Design review of a minibinder against a CheW-like protein

The target was a CheW-like domain-containing protein from Verrucomicrobiota, and the sequence used may represent a single domain of it.

Target sequence: MKHRQFITFFIGDDLFGVDILLVREINRNFEVTPVDRAPSFVHGLLNLRGQIVTVINLALRLGLESKSPSSKTCSIIFKTNKDLSALQIEDFSQETSPDLVGLLVDKVGDVLIFDEEDIDHMPILSERIGSKFVNGVIKLNDRLLVTLNVSALFEFN

The site combined hydrophobic side chains on the target's strands with neighbouring loops that offered charged groups and backbone hydrogen bonds. The binder was a helical miniprotein of 63 residues. All structures and binding outcomes described here were computed, not measured.

Starting binder: SEEVEREIESNAETVKRIYRRLGRRSGGRSPAEAVRVLKRLLEQDSRIPQTEEARERIEELFQ

In silico complex, binder last:
């Protein structure tokens, strides 16, 4: 029996999640350095204890409405591909990025646990969110949890 | 001193990779803008002294 743990987070009322194994840490936003002429969804760069992190605004990356930062705003910082490879986790094929990257989100939700079979990897999605950014969908009691394709979010072509 | 220089070089390489990943658009990225960004990022790191030598090294890495 294979269980999956997801860190969940919100953009407005929309609930998203990623496999907890992909996550390095969750931080309050530090002051970022803007990057001139970067895509609008690039929030900026920050130095996290000697390591440079590229932070993108998840709402803007998904084409959703972006809200002003609040006391609940935070960044989900991901492990690099090299970090993930070093863990040697059996049957784990998800990727993030060669560099440290993060997602600016409106607030963090609960950590949730699901069986692999609960994940619909071929969902019918609205045109609001491009299918390339979605790994799957999990039906909760009163809403959907949209799981994200992290590596696709950080492909800027 | 040698540890600091290695940190500056490593961070410069990271900034270069990030800029390549952000892509080219009309106007591109200039070495001067990359230098400015790296200097500001390293100001946030107490392990990196804010000496003229460090600032000159940063500029050299983007020539």
């Amino acid at each position: 029996m294979k269980h999956r743990q997801f860190i969940t987070f919100f953009i407005g009322d929309d609930l998203f999640g990623v496999d907890i194994l992909l996550v390095r840490e969750i931080n309050r936003n530090f002051e970022v350095t803007p990057v001139d002429r970067a895509p609008s969804f690039v929030h900026g760069l920050l130095n996290l204890r000697g390591q440079i992190v590229t932070v993108i605004n998840l709402a803007l990356r998904l084409g959703l409405e972006s809200k002003s930062p609040s006391s609940k705003t935070c960044s989900i910082i991901f492990k690099t591909n090299k970090d993930l490879s070093a863990l040697q986790i059996e049957d784990f094929s998800q990727e993030t990025s060669p560099d440290l990257v993060g997602l600016l989100v409106d607030k963090v939700g609960d950590v949730l646990i699901f069986d692999e079979e609960d994940i619909d990897h071929m969902p019918i999605l609205s045109e609001r969110i491009g299918s390339k950014f979605v790994n799957g969908v999990i039906k909760l009691n009163d809403r959907l949890l949209v799981t994200l394709n992290v590596s696709a979010l950080f492909e800027f072509n | 001193s040698e540890e600091v220089e290695r940190e500056i070089e490593s961070n410069a390489e990271t900034v270069k990779r990030i800029y390549r990943r952000l892509g080219r658009r009309s106007g591109g990225r200039s070495p001067a803008e990359a230098v400015r960004v790296l200097k500001r990022l390293l100001e946030q790191d107490s392990r990196i002294p804010q000496t003229e030598e460090a600032r000159e090294r940063i500029e050299e890495l983007f020539q």

In the starting model, the binder's first helix lay against target Leu45 and Ile52 and formed salt bridges with target Asp99. Its second helix met the target loop around Thr33 and Asp36 and the strand from Leu45 to Asn47. Each candidate was built on the best design so far, called the reference, and compared with it.

The first candidate put aspartate in place of Glu7, a first-helix residue that only grazed target Gly50. Predicted binding was reduced. The complex could not be modelled reliably, so the cost of shortening this peripheral side chain went unexplained.

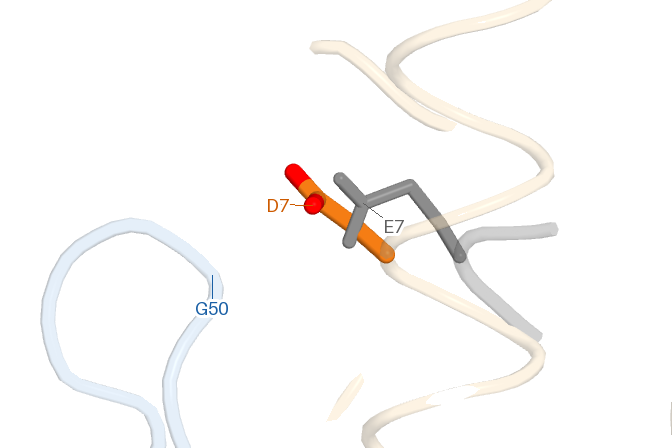
Aspartate in place of binder Glu7 near target Gly50, with the old side chain in gray, the new one in orange and the target in blue. Throughout, dashed lines are the polar contacts of just the one model drawn; the text follows the consensus of the predictions, so the two can differ.

Isoleucine was next tried in place of Glu33 on the second helix. The glutamate rested against target Asp36 and hydrogen-bonded to its backbone, despite their shared negative charge. This replacement was predicted to diminish binding. No dependable pose emerged, although the inability of an isoleucine side chain to form that hydrogen bond was a plausible cause.

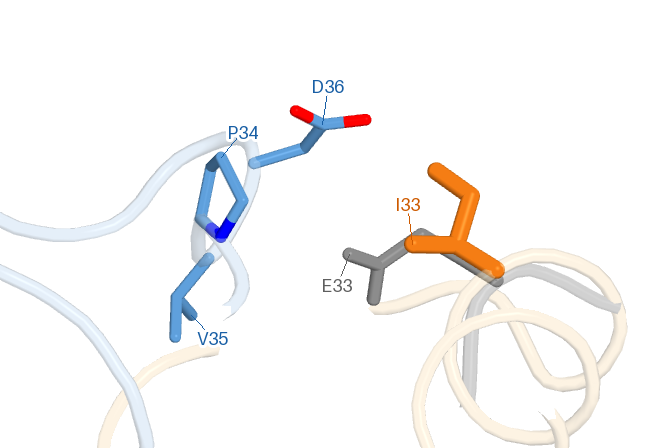
Isoleucine in place of binder Glu33, beside target Pro34, Val35 and Asp36.

Another candidate combined glutamine in place of Arg21 with serine in place of Leu22, both on the first helix. Arg21 had formed a salt bridge with target Asp99, and Leu22 had leaned on target Phe156. Predicted binding fell sharply, and the binder's placement became uncertain. Losing the charge pair, the hydrophobic contact or both could have been responsible.

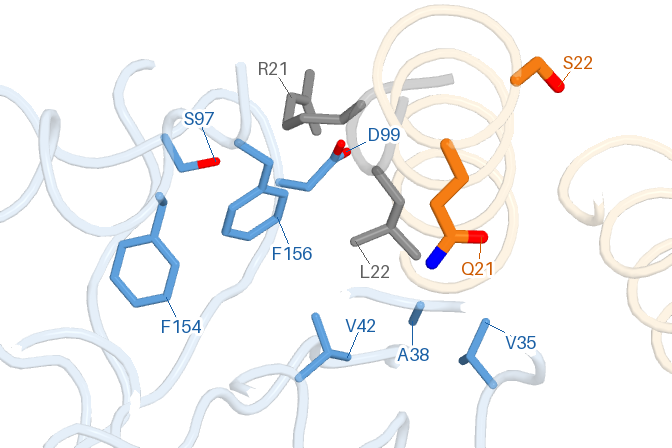
Glutamine and serine in place of binder Arg21 and Leu22, overlaid on the earlier pose near target Ser97, Asp99, Phe154 and Phe156.

Glutamine was then tested in place of Asn11, which sat on the first helix against target Ile52. Predicted binding improved, and this candidate became the reference. Gln11 kept the Ile52 contact and added a hydrogen bond to target Asn47, while binder Leu41 lost its contact with target Thr33. The extra methylene probably let the amide reach a polar partner while the side chain stayed against Ile52.

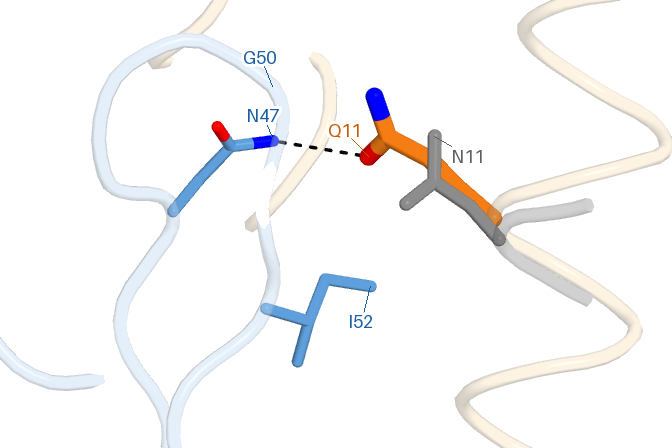
Glutamine in place of binder Asn11, with target Asn47, Gly50 and Ile52.

Two loop replacements followed together, leucine in place of Arg24 and aspartate in place of Ser30. Neither original residue had a stable contact with the target. The pair was predicted to boost binding greatly, and both joined Gln11 in the reference. Leu24 settled against target Arg37 and Ala38, whereas Asp30 made no lasting contact. Leucine could suit the alanine methyl group and the aliphatic stem of the arginine, but neither replacement was tested alone, and Asp30 might have helped through the binder's own structure.

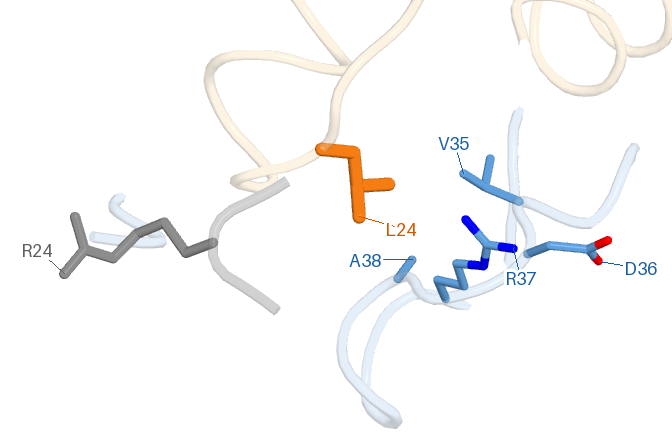
Leucine in place of binder Arg24 near target Val35, Asp36, Arg37 and Ala38, with the old binder overlaid on the new pose.

On that reference, leucine went in place of Val15, a first-helix residue in light contact with target Ile52. Predicted binding declined. Leu15 only brushed target Leu45 and Ile52, and binder Ile18 lost its packing against Leu45. The larger side chain seemed to disturb a neighbour's contact while adding little of its own.

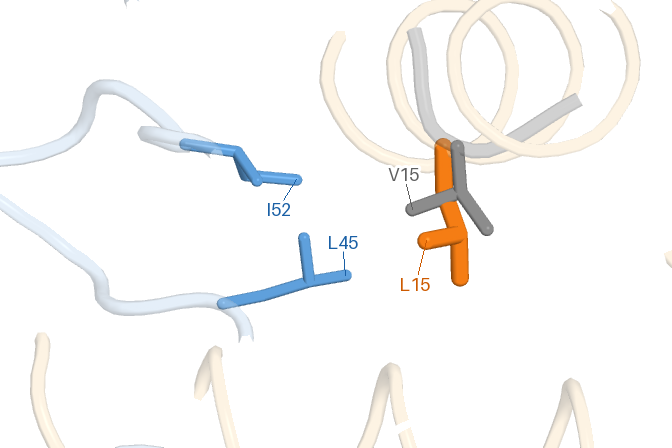
Leucine in place of binder Val15, near target Leu45 and Ile52.

The next candidate carried alanine in place of Glu53, a third-helix residue with no persistent target contact. Predicted binding was essentially unchanged, and the replacement was not kept. Ala53 did not engage the target either. Binder Arg36 gained a hydrogen bond to the backbone of target Pro34, without evident benefit.

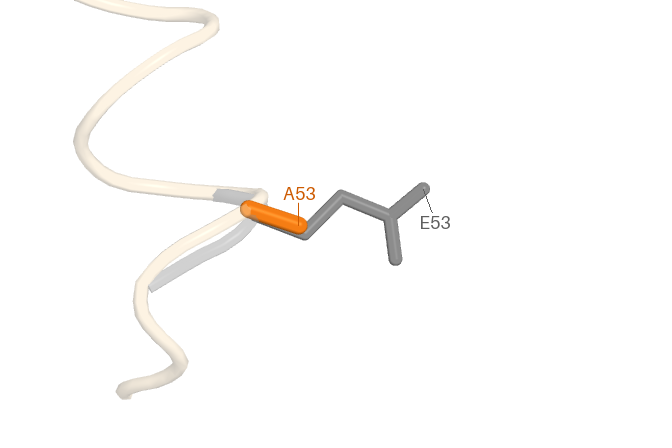
Alanine in place of binder Glu53, with no target residue near enough to show.

Threonine was tried in place of Gln50, a loop residue that likewise had no regular partner on the target. The replacement was predicted to diminish binding. Thr50 found no partner either, so the contacts did not account for the result.

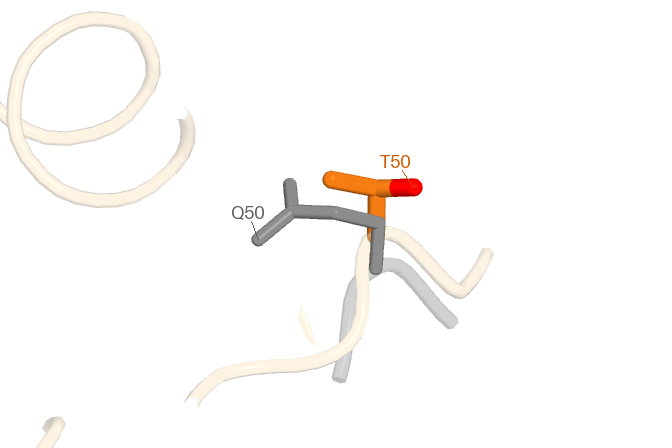
Threonine in place of binder Gln50, with no target residue within drawing range.

Serine in place of Arg17 was then paired with phenylalanine in place of Leu41. On the first helix, Arg17 lay against target Asp99 and formed a salt bridge with it. On the second, Leu41 nestled among target Leu45, Leu46, Asn47 and Ile52, with a backbone hydrogen bond to Asn47. Predicted binding was greatly reduced. Ser17 offered Asp99 only a hydrogen bond, and Phe41 kept the same neighbours but lost the backbone bond. The missing charge, a ring too bulky for that spot, or both may have been to blame.

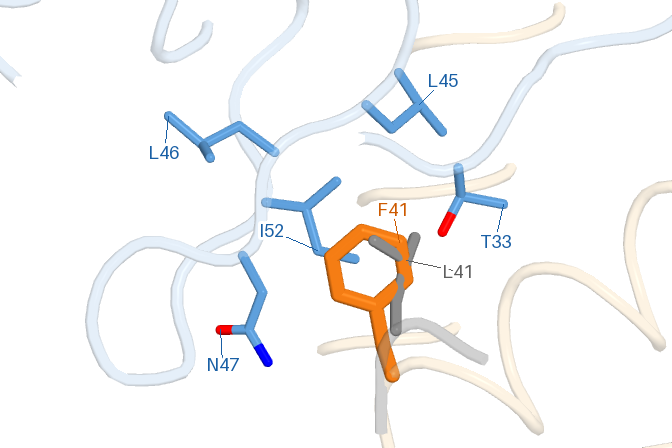
Phenylalanine in place of binder Leu41, among target Thr33, Leu45, Leu46, Asn47 and Ile52.

A further candidate had isoleucine in place of Gln44, at the end of the second helix, and valine in place of Asp45 in the adjoining loop. Gln44 touched target Asn47 and hydrogen-bonded to its backbone, while Asp45 skimmed target Asn47 and Gly50. A large drop in predicted binding resulted, with no trustworthy pose to inspect. Both new side chains were nonpolar and beta-branched, so they may have cost the hydrogen bond or distorted the end of the helix.

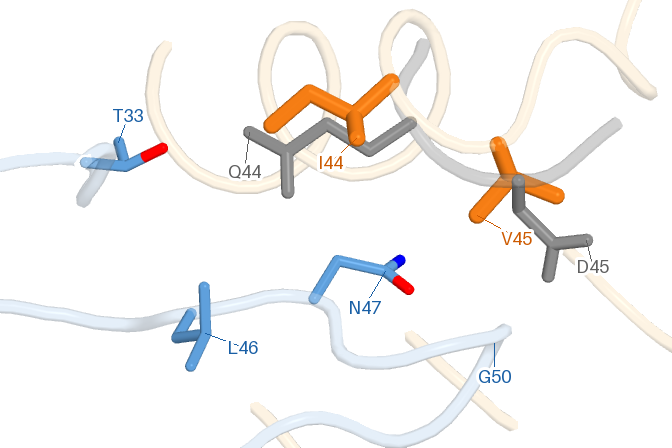
Isoleucine and valine in place of binder Gln44 and Asp45, with target Thr33, Leu46, Asn47 and Gly50.

Tyrosine was tested in place of Leu22, the first-helix partner of target Phe156. Predicted binding was reduced. Tyr22 retained Phe156 and reached target Thr54, while binder Gln11 and Arg21 picked up contacts with target Gly50 and Pro98, respectively. Binder Leu24, however, came away from target Arg37. Accommodating the ring may have shifted the binder loop at a cost that the added contacts did not repay.

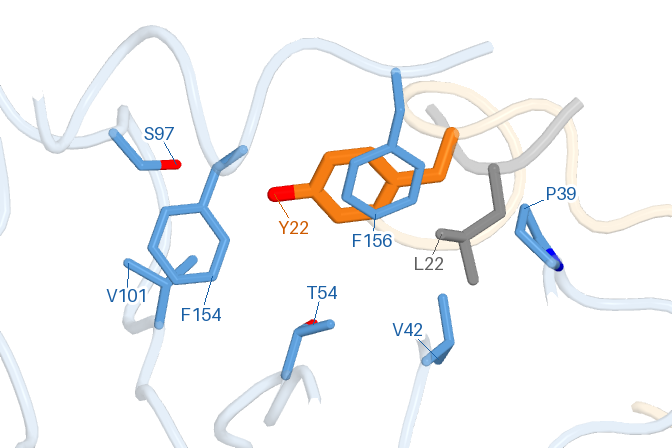
Tyrosine in place of binder Leu22, with target residues including Pro39, Val42, Thr54 and Phe156.

Isoleucine in place of Glu33 came up again, now on the reference carrying Gln11, Leu24 and Asp30. The glutamate still lay against target Asp36 and bonded to its backbone. This time the replacement was predicted to diminish binding severely. Ile33 made only glancing contact with target Asp36 and Arg37, suggesting that the hydrogen bond and close fit had been worth more than relief from charge repulsion.

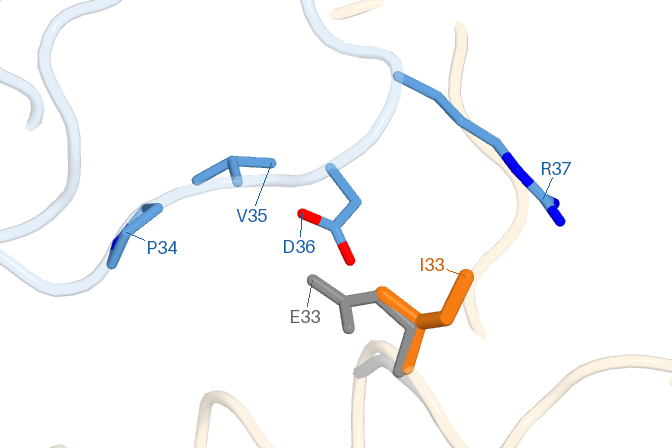
Isoleucine in place of binder Glu33, beside target Pro34, Val35, Asp36 and Arg37.

Alanine was then put in place of Glu7, the first-helix residue in marginal contact with target Gly50. Predicted binding stayed about the same, and the reference was retained. Ala7 had no consistent target contact, so the touch on Gly50 appeared dispensable. The earlier result with aspartate might instead have reflected its poorer tendency to form helices than either glutamate or alanine.

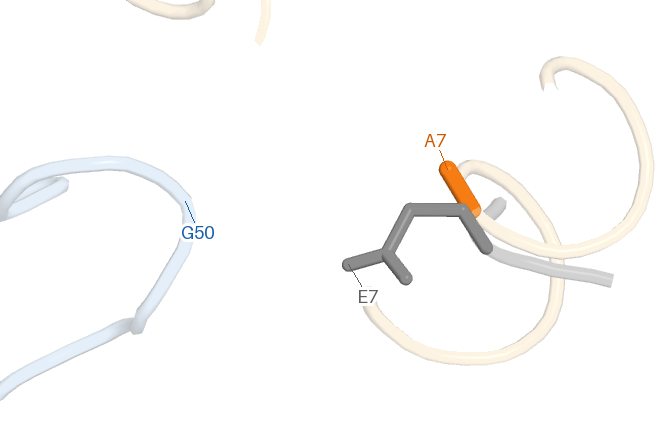
Alanine in place of binder Glu7, near target Gly50.

Tyrosine in place of Ile18 was combined with serine in place of Leu24. From the first helix, Ile18 pressed against target Leu45, while Leu24 in the loop covered target Arg37 and Ala38. Predicted binding dropped steeply, and the binder could not be placed with confidence. Tyrosine may have crowded the strand surface and serine may have given up the loop packing, but their effects could not be separated.

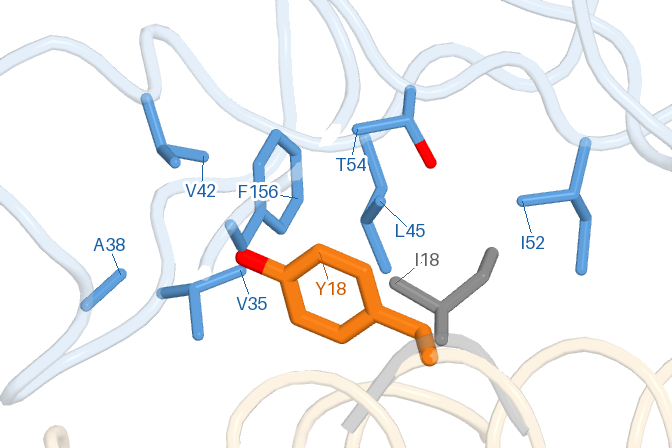
Tyrosine in place of binder Ile18, with target residues including Val35, Leu45, Ile52 and Thr54.

On the second helix, lysine in place of Glu33 accompanied asparagine in place of Arg40. Glu33 had supplied the hydrogen bond to the backbone of target Asp36, and Arg40 had rested on target Thr33. Together they were predicted to diminish binding. Lys33 stayed against Asp36 and formed a salt bridge with it, but lacked the backbone bond and brought positive charge close to target Arg37. Asn40 kept the Thr33 contact and added a hydrogen bond to it. Loss of the backbone bond would fit both this result and those with isoleucine, although Asn40 could also have contributed.

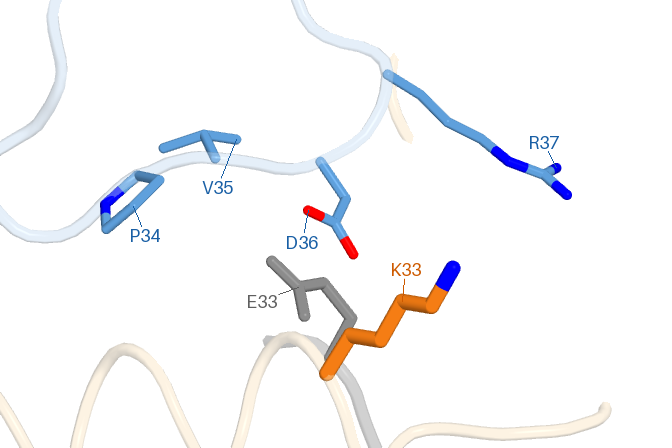
Lysine in place of binder Glu33, beside target Pro34, Val35, Asp36 and Arg37.

Another candidate placed threonine in place of Gln11 and valine in place of Ile18, both on the first helix. In the current reference, Gln11 lay on target Ile52 and directed its hydrogen bond to the backbone of target Gly50, while Ile18 met target Leu45. Predicted binding was reduced. Both shorter residues kept their hydrophobic partners, but Thr11 made no hydrogen bond to the target. Shorter reach at position 11 or less buried surface at position 18 could have explained the loss.

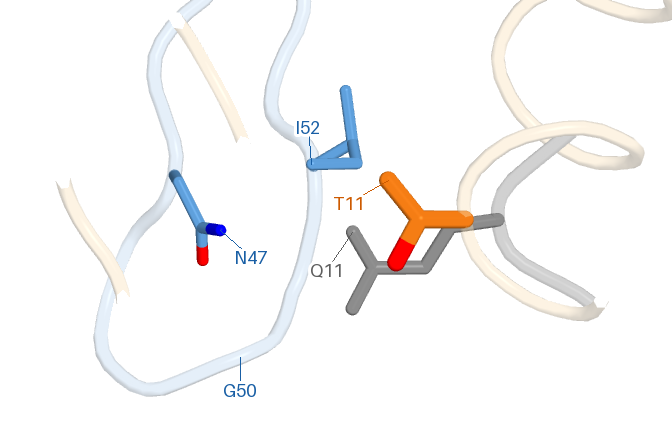
Threonine in place of binder Gln11, with target Asn47, Gly50 and Ile52.

The best design overall carried glutamine in place of Asn11, leucine in place of Arg24 and aspartate in place of Ser30. Its interface was modelled with confidence, and its predicted binding was greatly improved over the start.

Final binder: SEEVEREIESQAETVKRIYRRLGLRSGGRDPAEAVRVLKRLLEQDSRIPQTEEARERIEELFQ

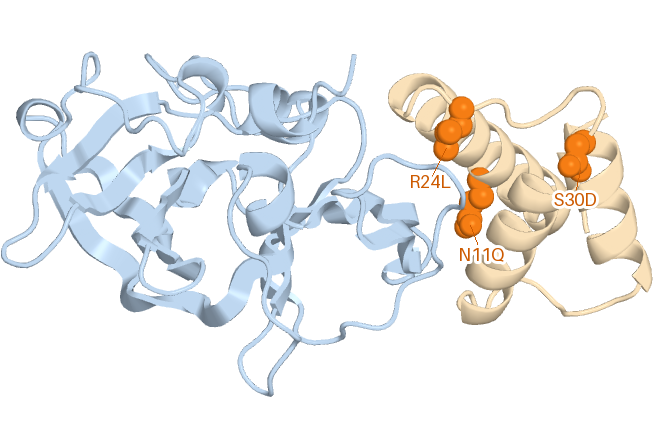
The whole final complex, with the target in pale blue, the binder in pale orange and the side chains that differ from the start as orange spheres.

Taken together, the predictions favored a binder that covered the target's hydrophobic surface with aliphatic side chains of moderate size. Binder Ile18 and Leu41 met target Leu45, binder Thr14 and Leu41 met target Ile52, and binder Leu22 met target Phe156. Leu24, introduced alongside Asp30, extended this coverage to target Arg37 and Ala38. Binder Tyr19 on target Val35 and binder Val37 on target Thr33 also belonged to the interface, but were never varied.

Around that surface, the predictions favored polar side chains long enough to reach the target's backbone: binder Gln11 for target Gly50, Glu33 for target Asp36 and Gln44 for target Asn47. They also favored keeping binder Arg17 and Arg21 opposite target Asp99, although the evidence for these arginines, as for Ile18, Leu41 and Gln44, came from paired replacements. Candidates fared worse when they added bulk at binder positions 15, 18, 22 or 41, or gave up those backbone bonds and salt bridges. Replacing Glu33 merely because it sat near another acid was a change the predictions consistently argued against.